The target is a DUF1311 domain-containing protein from Alcaligenaceae.

Target sequence: MKNFYVLLVLPALLSPKLSHAQMYSGEYQQCNQAISTIDIIECVGKLTKKWDTRLNQAYKDLMERSNDAQKASLKTSQRLWIQYRDANCGFYADADGTISRIQASECLRHMTMQRSCEMEAANRGEGGPEPGCE

Starting minibinder sequence: VEEILEAFETLRRNLYSPEALERAVETVYRSRDELGEEEADVYEGAEEIAELIEEALKYGNGPFGDDDDDEIILFTKLSSELRSLIAYIRALQQ

Computed backbone of the complex, before any changes:
Amino acid sequence: MKNFYVLLVLPALLSPKLSHAQMYSGEYQQCNQAISTIDIIECVGKLTKKWDTRLNQAYKDLMERSNDAQKASLKTSQRLWIQYRDANCGFYADADGTISRIQASECLRHMTMQRSCEMEAANRGEGGPEPGCE
Amino acid sequence: VEEILEAFETLRRNLYSPEALERAVETVYRSRDELGEEEADVYEGAEEIAELIEEALKYGNGPFGDDDDDEIILFTKLSSELRSLIAYIRALQQ
Repeated sequence: MKNFYVLLVLPALLSPKLSHAQMYSGEYQQCNQAISTIDIIECVGKLTKKWDTRLNQAYKDLMERSNDAQKASLKTSQRLWIQYRDANCGFYADADGTISRIQASECLRHMTMQRSCEMEAANRGEGGPEPGCE
Repeated sequence: VEEILEAFETLRRNLYSPEALERAVETVYRSRDELGEEEADVYEGAEEIAELIEEALKYGNGPFGDDDDDEIILFTKLSSELRSLIAYIRALQQ
């Protein structure tokens, strides 16, 4: 009887989500099939535009449903987030070498995706994640 | 191409400076006749950035003066697209 609980823990160790929240995971891997750095950057840039569009829509929706105090907080947090993203991704852009161009581009995609998912979660409340935010 | 890259690098470090915004737009338009067909993708991207910059210049209050939602949305897009194009141009120069 002492070992009955061991079997209930082991399945959690196989979660495929252990690395998907990081840069270079998820949809980025579709871009990583390209051979040239230029093609990877262009592919990642298109994904960033997609997430920028989702972020803008989520921001507008959240602003519309928010009270005055929430609106002020959201504007403040979004201003700070833009500056944080720009500084964080600038760290990669300021590095030397070819990989820095991919890293800077992927940093923009990843952070814009994460912010979009945060705002979409705030809009839906307790519902499950939107597509691409799992 | 090098003039655009320099102007855009300056702009990303001074995103809310009207002077940097104006200089970047002027550089794009001045380069129109100097870029060949093999650089068309760079100019097309730079022209899209110039359109965003011209829209940004309508907010003459500096960084987030009025906290207008449209200003926040515009600068979010401008910054990310500017930085994506800089990465693209720098990759072309490799």

All structures and binding outcomes described here come from computation, not from measurement.

The first candidate, Y16→F + E81→I in the binder, is predicted to be damaging. In a binder loop, Y16 only grazes target I82, whereas F16 rests against target R79 and Q83. On helix 4, E81 lies against target K49, but I81 finds no lasting partner. Binder R12 and R13 also lose their salt bridges to target D94. The new aromatic contact may not repay these losses, and the starting design remains the baseline.

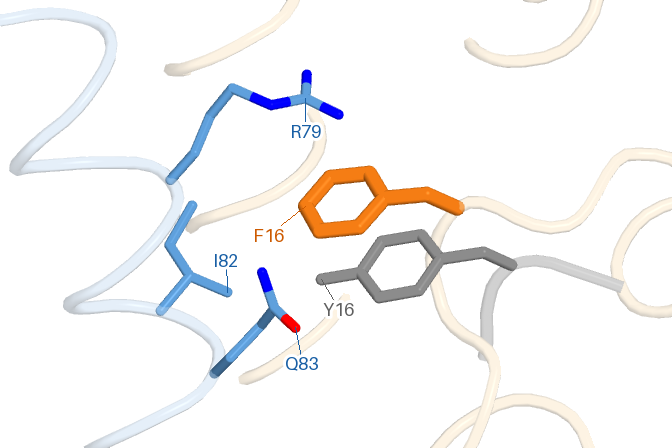
Y16→F beside target R79, I82 and Q83, with the old side chain in gray, the new one in orange and target residues in blue. Each close-up shows one of several predicted models, with close polar atoms joined by dashes; the text goes by what most predictions agree on, which may be fewer bonds.

I73→V + K77→R, both on helix 4, is predicted to be tolerated. I73 covers target N56, Y59 and K60, of which the shorter valine reaches only N56. R77 turns a glancing contact with target D52 into a salt bridge and hydrogen-bonds to T53, but approaches the likewise positive K49. Gains and losses plausibly cancel, and the baseline stands.

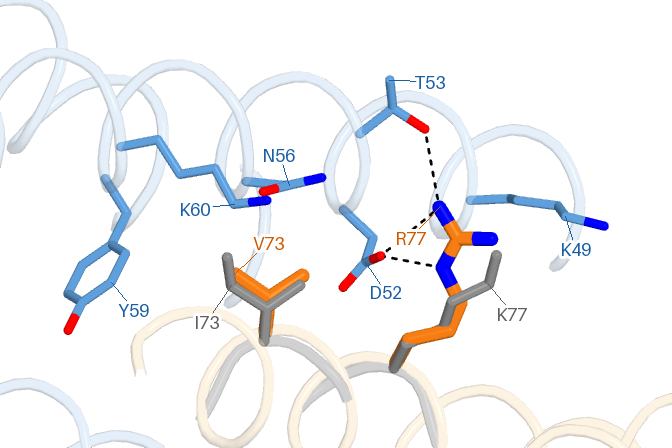
I73→V + K77→R with target K49, D52, T53, N56, Y59 and K60.

With D69→V + T76→W + Y88→I, all on helix 4, the modelled interface deteriorates. V69 still touches target Y59 and M63 but cannot hydrogen-bond to Y59 as aspartate does. W76 extends threonine's contact with target I82 to L55, N56, Y59 and Q78, while position 88 shifts from target I38 to I41 and E42. The lost hydrogen bond or the bulky indole could be responsible.

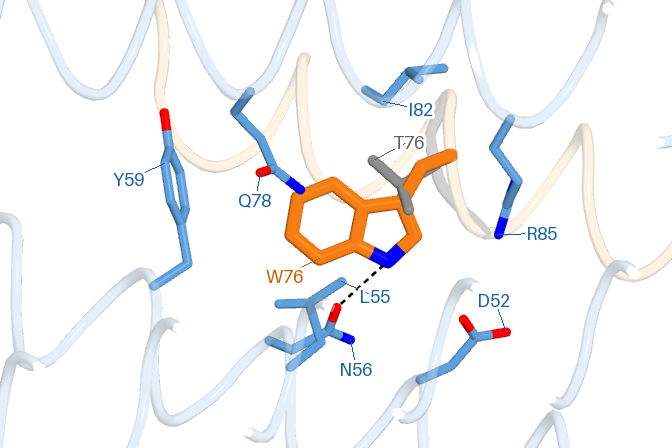
T76→W among target D52, L55, N56, Y59, Q78, I82 and R85.

R13→Y + F64→E leaves predicted binding about level. On helix 1, a hydrogen bond from Y13 replaces the arginine's salt bridge to target D94. Loop residue F64 only brushes target R79, and E64 has no stable contact. Neither original side chain appears essential, and neither substitution is kept.

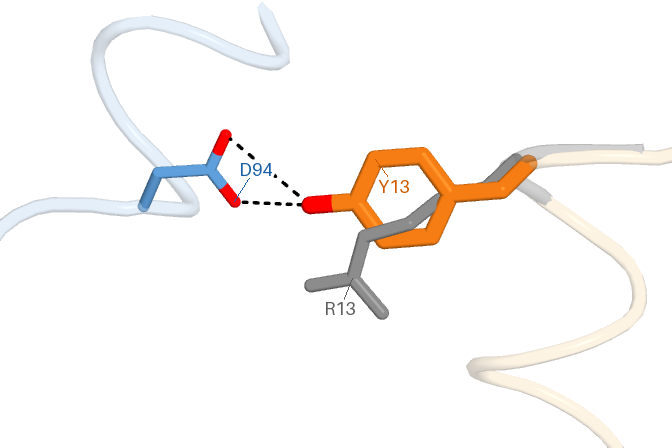
R13→Y opposite target D94.

Y16→K + I73→L + S80→H is predicted to be severely damaging. K16 gives up the loop's faint contact with target I82, and L73 retains isoleucine's partners, target N56, Y59 and K60. On helix 4, the small S80 lightly touches target T48, D52, R85 and L108, whereas H80 presses on T48 and D52 and hydrogen-bonds to the latter. Binder I72 comes away from target Y59. Crowding by the histidine ring is one possible cause, though it is not tested alone.

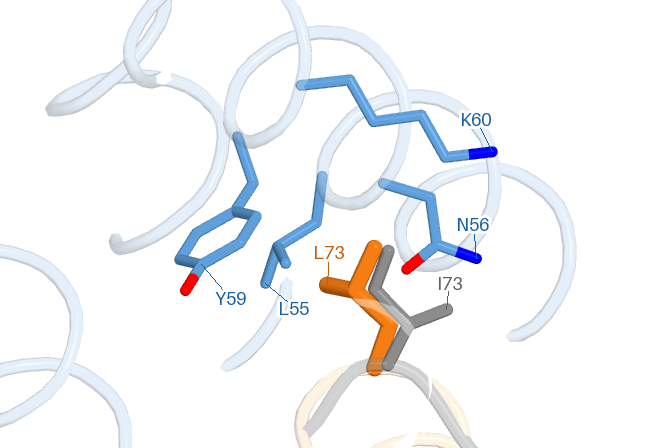
I73→L next to target L55, N56, Y59 and K60.

The modelled interface improves with T76→N + S84→I on helix 4. N76 stays against target I82, and its amide, able both to donate and to accept, hydrogen-bonds to target D52 and R85. S84 hardly engages the target, but I84 lies across G45, T48 and K49, where the glycine leaves room for a branched hydrophobic group. Either substitution or both may supply the gain, and this candidate becomes the baseline.

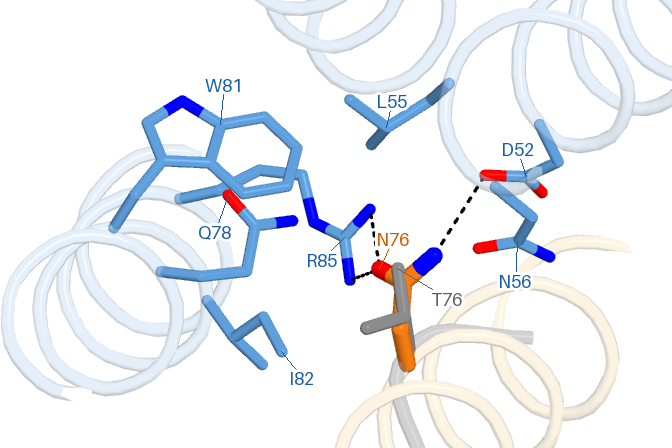
T76→N among target D52, L55, N56, Q78, W81, I82 and R85.

F64→Y + E81→K + A87→S is predicted to be tolerated. Y64 loses the loop's slight contact with target Q83, and S87 on helix 4, like alanine, only skims target I41, R101 and S105. K81 exchanges packing on target K49 for a close approach of like charges. That this carries no evident cost may reflect the flexibility of both lysines. The baseline is unchanged.

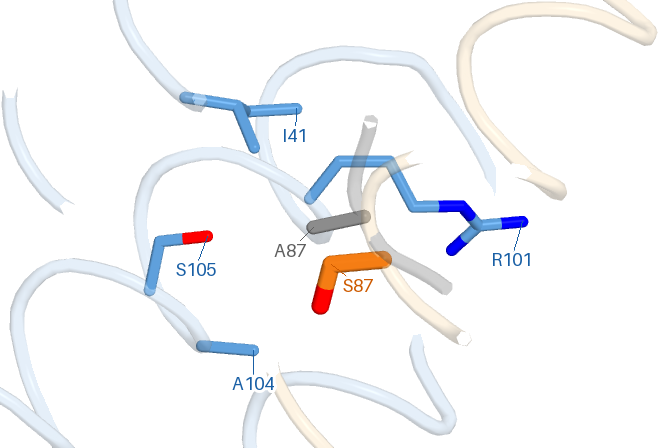
A87→S near target I41, R101, A104 and S105.

For R12→E + S79→N, the modelled interface deteriorates sharply. Charge reversal on helix 1 removes the salt bridge from position 12 to target D94, and binder R13 loses its bridge too. On helix 4, N79 preserves serine's hydrogen bond to target D86, but binder R83 no longer bonds to the D86 backbone. Repulsion from this acidic patch, or the larger residue at 79, may explain the decline.

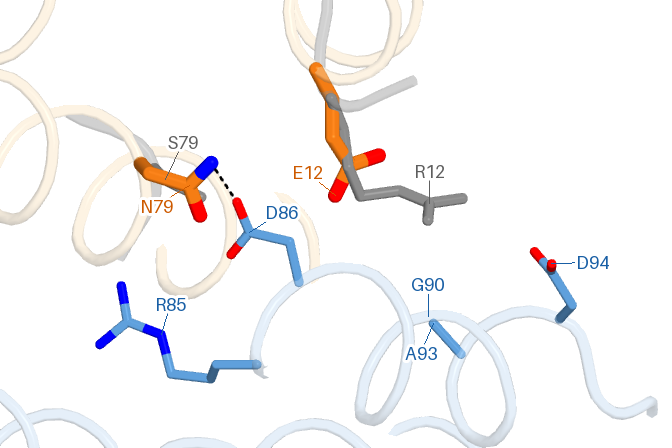
R12→E + S79→N with target R85, D86, G90, A93 and D94.

The loop substitutions L15→Q + F64→Y + D68→H are together predicted to be damaging. Position 15 moves its marginal contact from target D86 to Q83, Y64 now lies on target R79 and Q83 and hydrogen-bonds to Q83, and H68 loses aspartate's light touch on target K75. Binder D69 detaches from target Y59, which may outweigh the additions. Since F64→Y also occurs in a tolerated candidate, it seems the least likely cause.

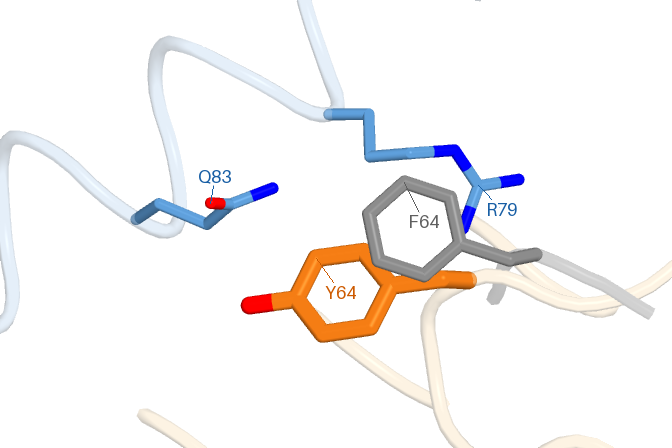
F64→Y beside target R79 and Q83.

K77→S + E81→Y + Q94→E is predicted to be advantageous. On helix 4, K77 has no persistent partner in this baseline, while the short S77 hydrogen-bonds to target D52 and N56. Y81 keeps the contact with target K49, offering a ring to its aliphatic stem. At the binder's C-terminus, Q94 scarcely meets target R101, but E94 forms a salt bridge with it and a hydrogen bond to T98. Binder R12 and R13 lose their bridges to target D94, so these appear dispensable. All three substitutions enter the baseline, their separate contributions unresolved.

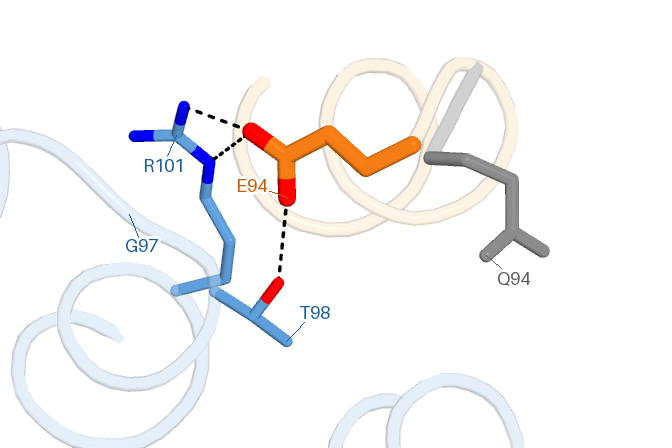
Q94→E with target G97, T98 and R101.

G45→Q + D68→E + A87→Q makes no appreciable difference to predicted binding. Q45 gives helix 3 a new hydrogen bond to target K49. The longer E68 reaches from its loop to form salt bridges with target K75 and R79, and Q87 hydrogen-bonds to target R101 and rests on A104, where alanine makes little contact. Such peripheral polar bonds may gain little over bonds to water. None of the three is retained.

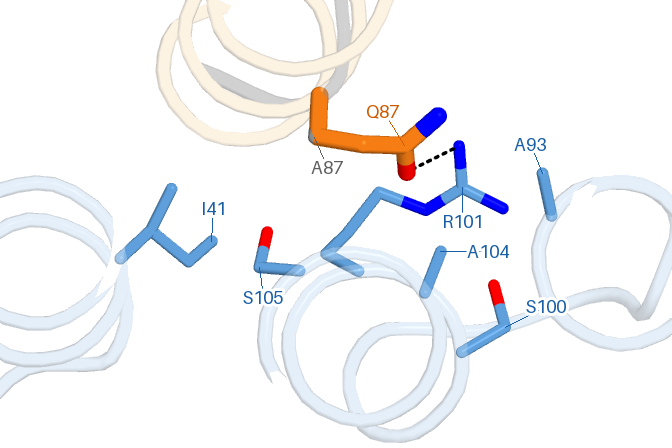
A87→Q among target I41, A93, S100, R101, A104 and S105.

The modelled interface deteriorates under I72→D + Y81→E on helix 4. I72 sits against target Y59, K75 and R79, and D72 bonds to all three, through a hydrogen bond and two salt bridges. E81 pairs with target K49, but the bridge from binder E48 to that lysine disappears, as does the hydrogen bond from binder D69 to target Y59. The new charges may compete with existing ones while sacrificing nonpolar surface.

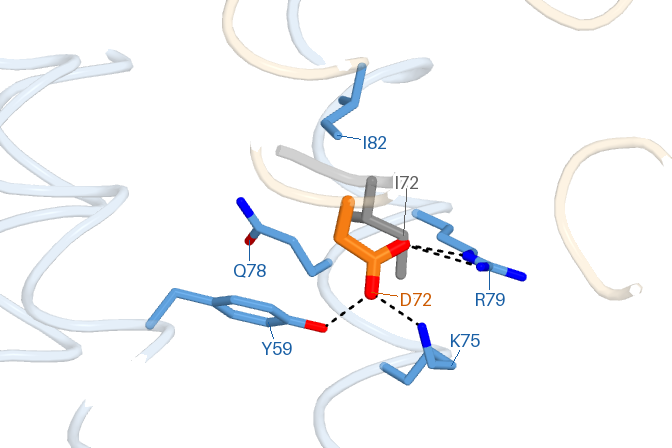
I72→D with target Y59, K75, Q78, R79 and I82.

D68→E + A87→Q, now without the helix 3 substitution, is predicted to be tolerated and is not adopted. Q87 again engages target R101 and A104. E68, however, holds no stable contact here, suggesting that its salt bridges are not firm features of the interface.

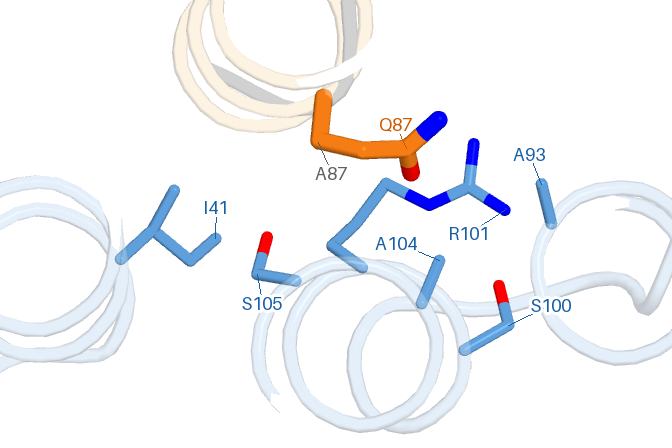
A87→Q facing target I41, A93, R101, A104 and S105.

With G45→Q + R90→K, the modelled interface holds steady. Q45 once more hydrogen-bonds to target K49, where glycine makes no contact. On helix 4, K90 lies against target R101 just as arginine does, so the proximity of two positive charges is unrelieved. The baseline stays.

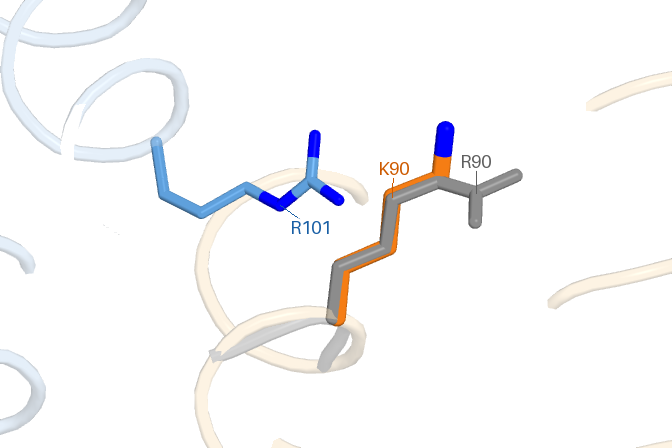
R90→K alongside target R101.

D41→I + A87→Q + A91→V is likewise predicted to be neutral. On helix 3, I41 replaces a like-charge approach to target E42 with packing, and Q87 touches target A104 without bonding to R101. Near the end of helix 4, V91 widens alanine's contact with target R101 to include T37, I38 and I41. These changes look chemically favorable, and the contacts do not explain the absence of a gain.

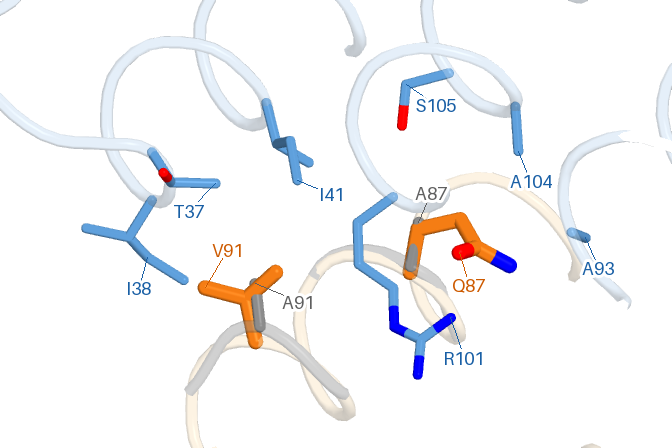
A87→Q + A91→V with target T37, I38, I41, A93, R101, A104 and S105.

Predicted binding is also maintained with D68→E + R83→F + A87→Q. The two substitutions already tolerated together behave as before, so the informative one is at 83 on helix 4. Arginine forms a salt bridge and a backbone hydrogen bond with target D86 and touches L108, whereas phenylalanine settles on target C89, G90, A93, A104 and L108. Binder R12 now pairs with target D86. Hydrophobic packing apparently can stand in for the arginine's bonds, though the baseline keeps R83.

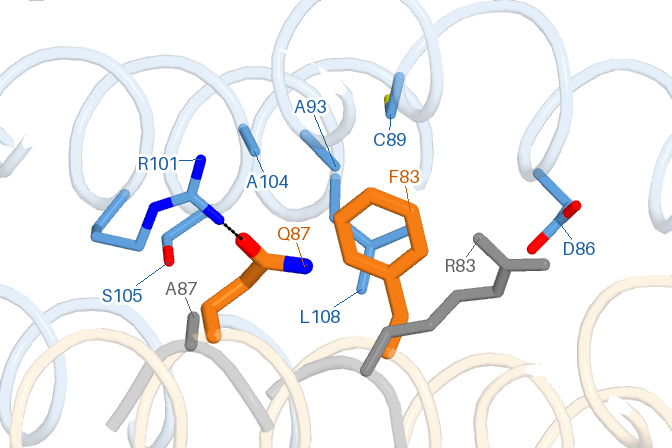
R83→F + A87→Q among target D86, C89, A93, R101, A104, S105 and L108.

D68→E + A91→V is predicted to be tolerated. E68 regains its salt bridges to target K75 and R79, and V91 again reaches target T37, I38 and I41 as well as R101. Both sites accept a larger residue without evident benefit, and the baseline keeps the smaller ones.

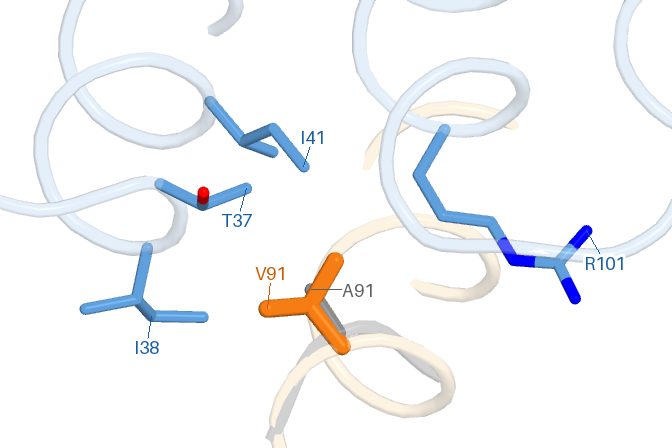
A91→V against target T37, I38, I41 and R101.

The modelled interface is essentially unchanged by D68→E + S80→A. E68 bridges target K75 and R79, while A80, like serine, only grazes target R85 and L108. The hydroxyl at this helix 4 position therefore seems unnecessary, although the candidate does not displace the baseline.

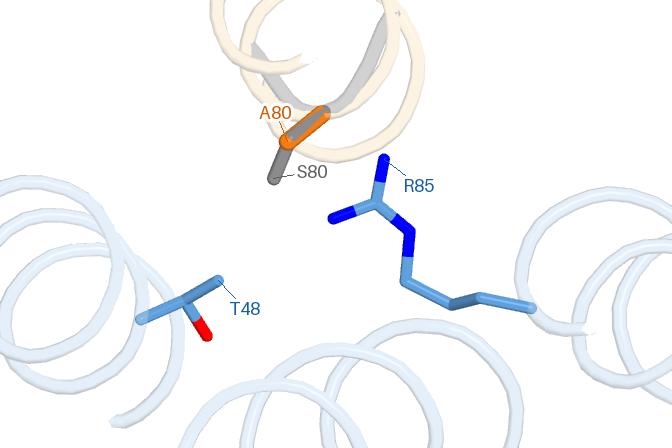
S80→A near target T48 and R85.

S80→Q + Y81→Q + E94→R is predicted to be damaging. Q80 pushes against target T48, D52 and R85 and hydrogen-bonds to D52 and T112, while neighboring binder I84 loses contact with target G45. Q81 remains on target K49. The C-terminal R94 forfeits glutamate's bonds to target T98 and R101 and sets a positive charge near that arginine. Charge reversal and crowding at 80, as suspected for histidine, are both plausible causes.

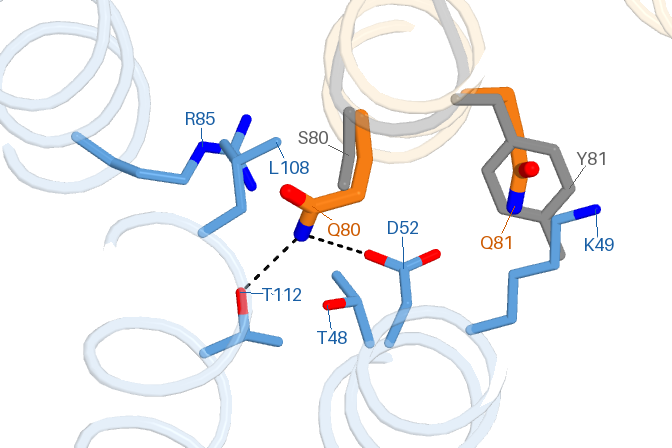
S80→Q + Y81→Q with target T48, K49, D52, R85, L108 and T112.

The best design overall carries T76→N + K77→S + E81→Y + S84→I + Q94→E. It is predicted to bind far better than the starting design, with a confidently modelled interface.

Final sequence: VEEILEAFETLRRNLYSPEALERAVETVYRSRDELGEEEADVYEGAEEIAELIEEALKYGNGPFGDDDDDEIILFNSLSSYLRILIAYIRALQE

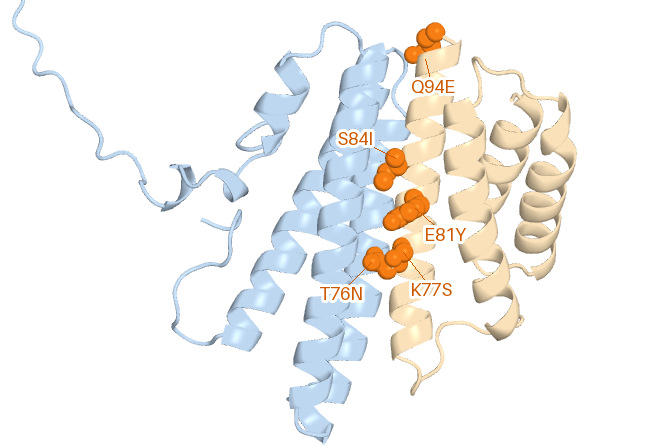
The whole final complex, with the target in pale blue, the binder in pale orange and side chains that differ from the start as orange spheres.

The predictions favor a binder that lays helix 4 along the target's helices and matches their alternating polar and nonpolar surfaces, although every preference is inferred from grouped substitutions. At one end, binder D69, I72 and I73 surround target Y59 with a hydrogen-bond acceptor and hydrophobic side chains. In the middle, compact polar residues suit the site: binder N76 and S77 bond to target D52 and N56, N76 also to R85, and S79 to D86. Position 80 is best kept small, and 83 accepts either arginine for target D86 or phenylalanine for the surface around target L108. Farther along, binder Y81 and I84 cover target K49, I84 also lies over G45 and T48, and binder Y88 and L92 meet target I38. An acidic residue at binder position 94 complements target R101.

The models argue for avoiding large residues at binder positions 76 and 80, and for caution with aspartate at 72, arginine at 94, and glutamate at 12 combined with asparagine at 79. Extra peripheral contacts from binder positions 45, 68, 87 and 91 are tolerated but bring no predicted gain.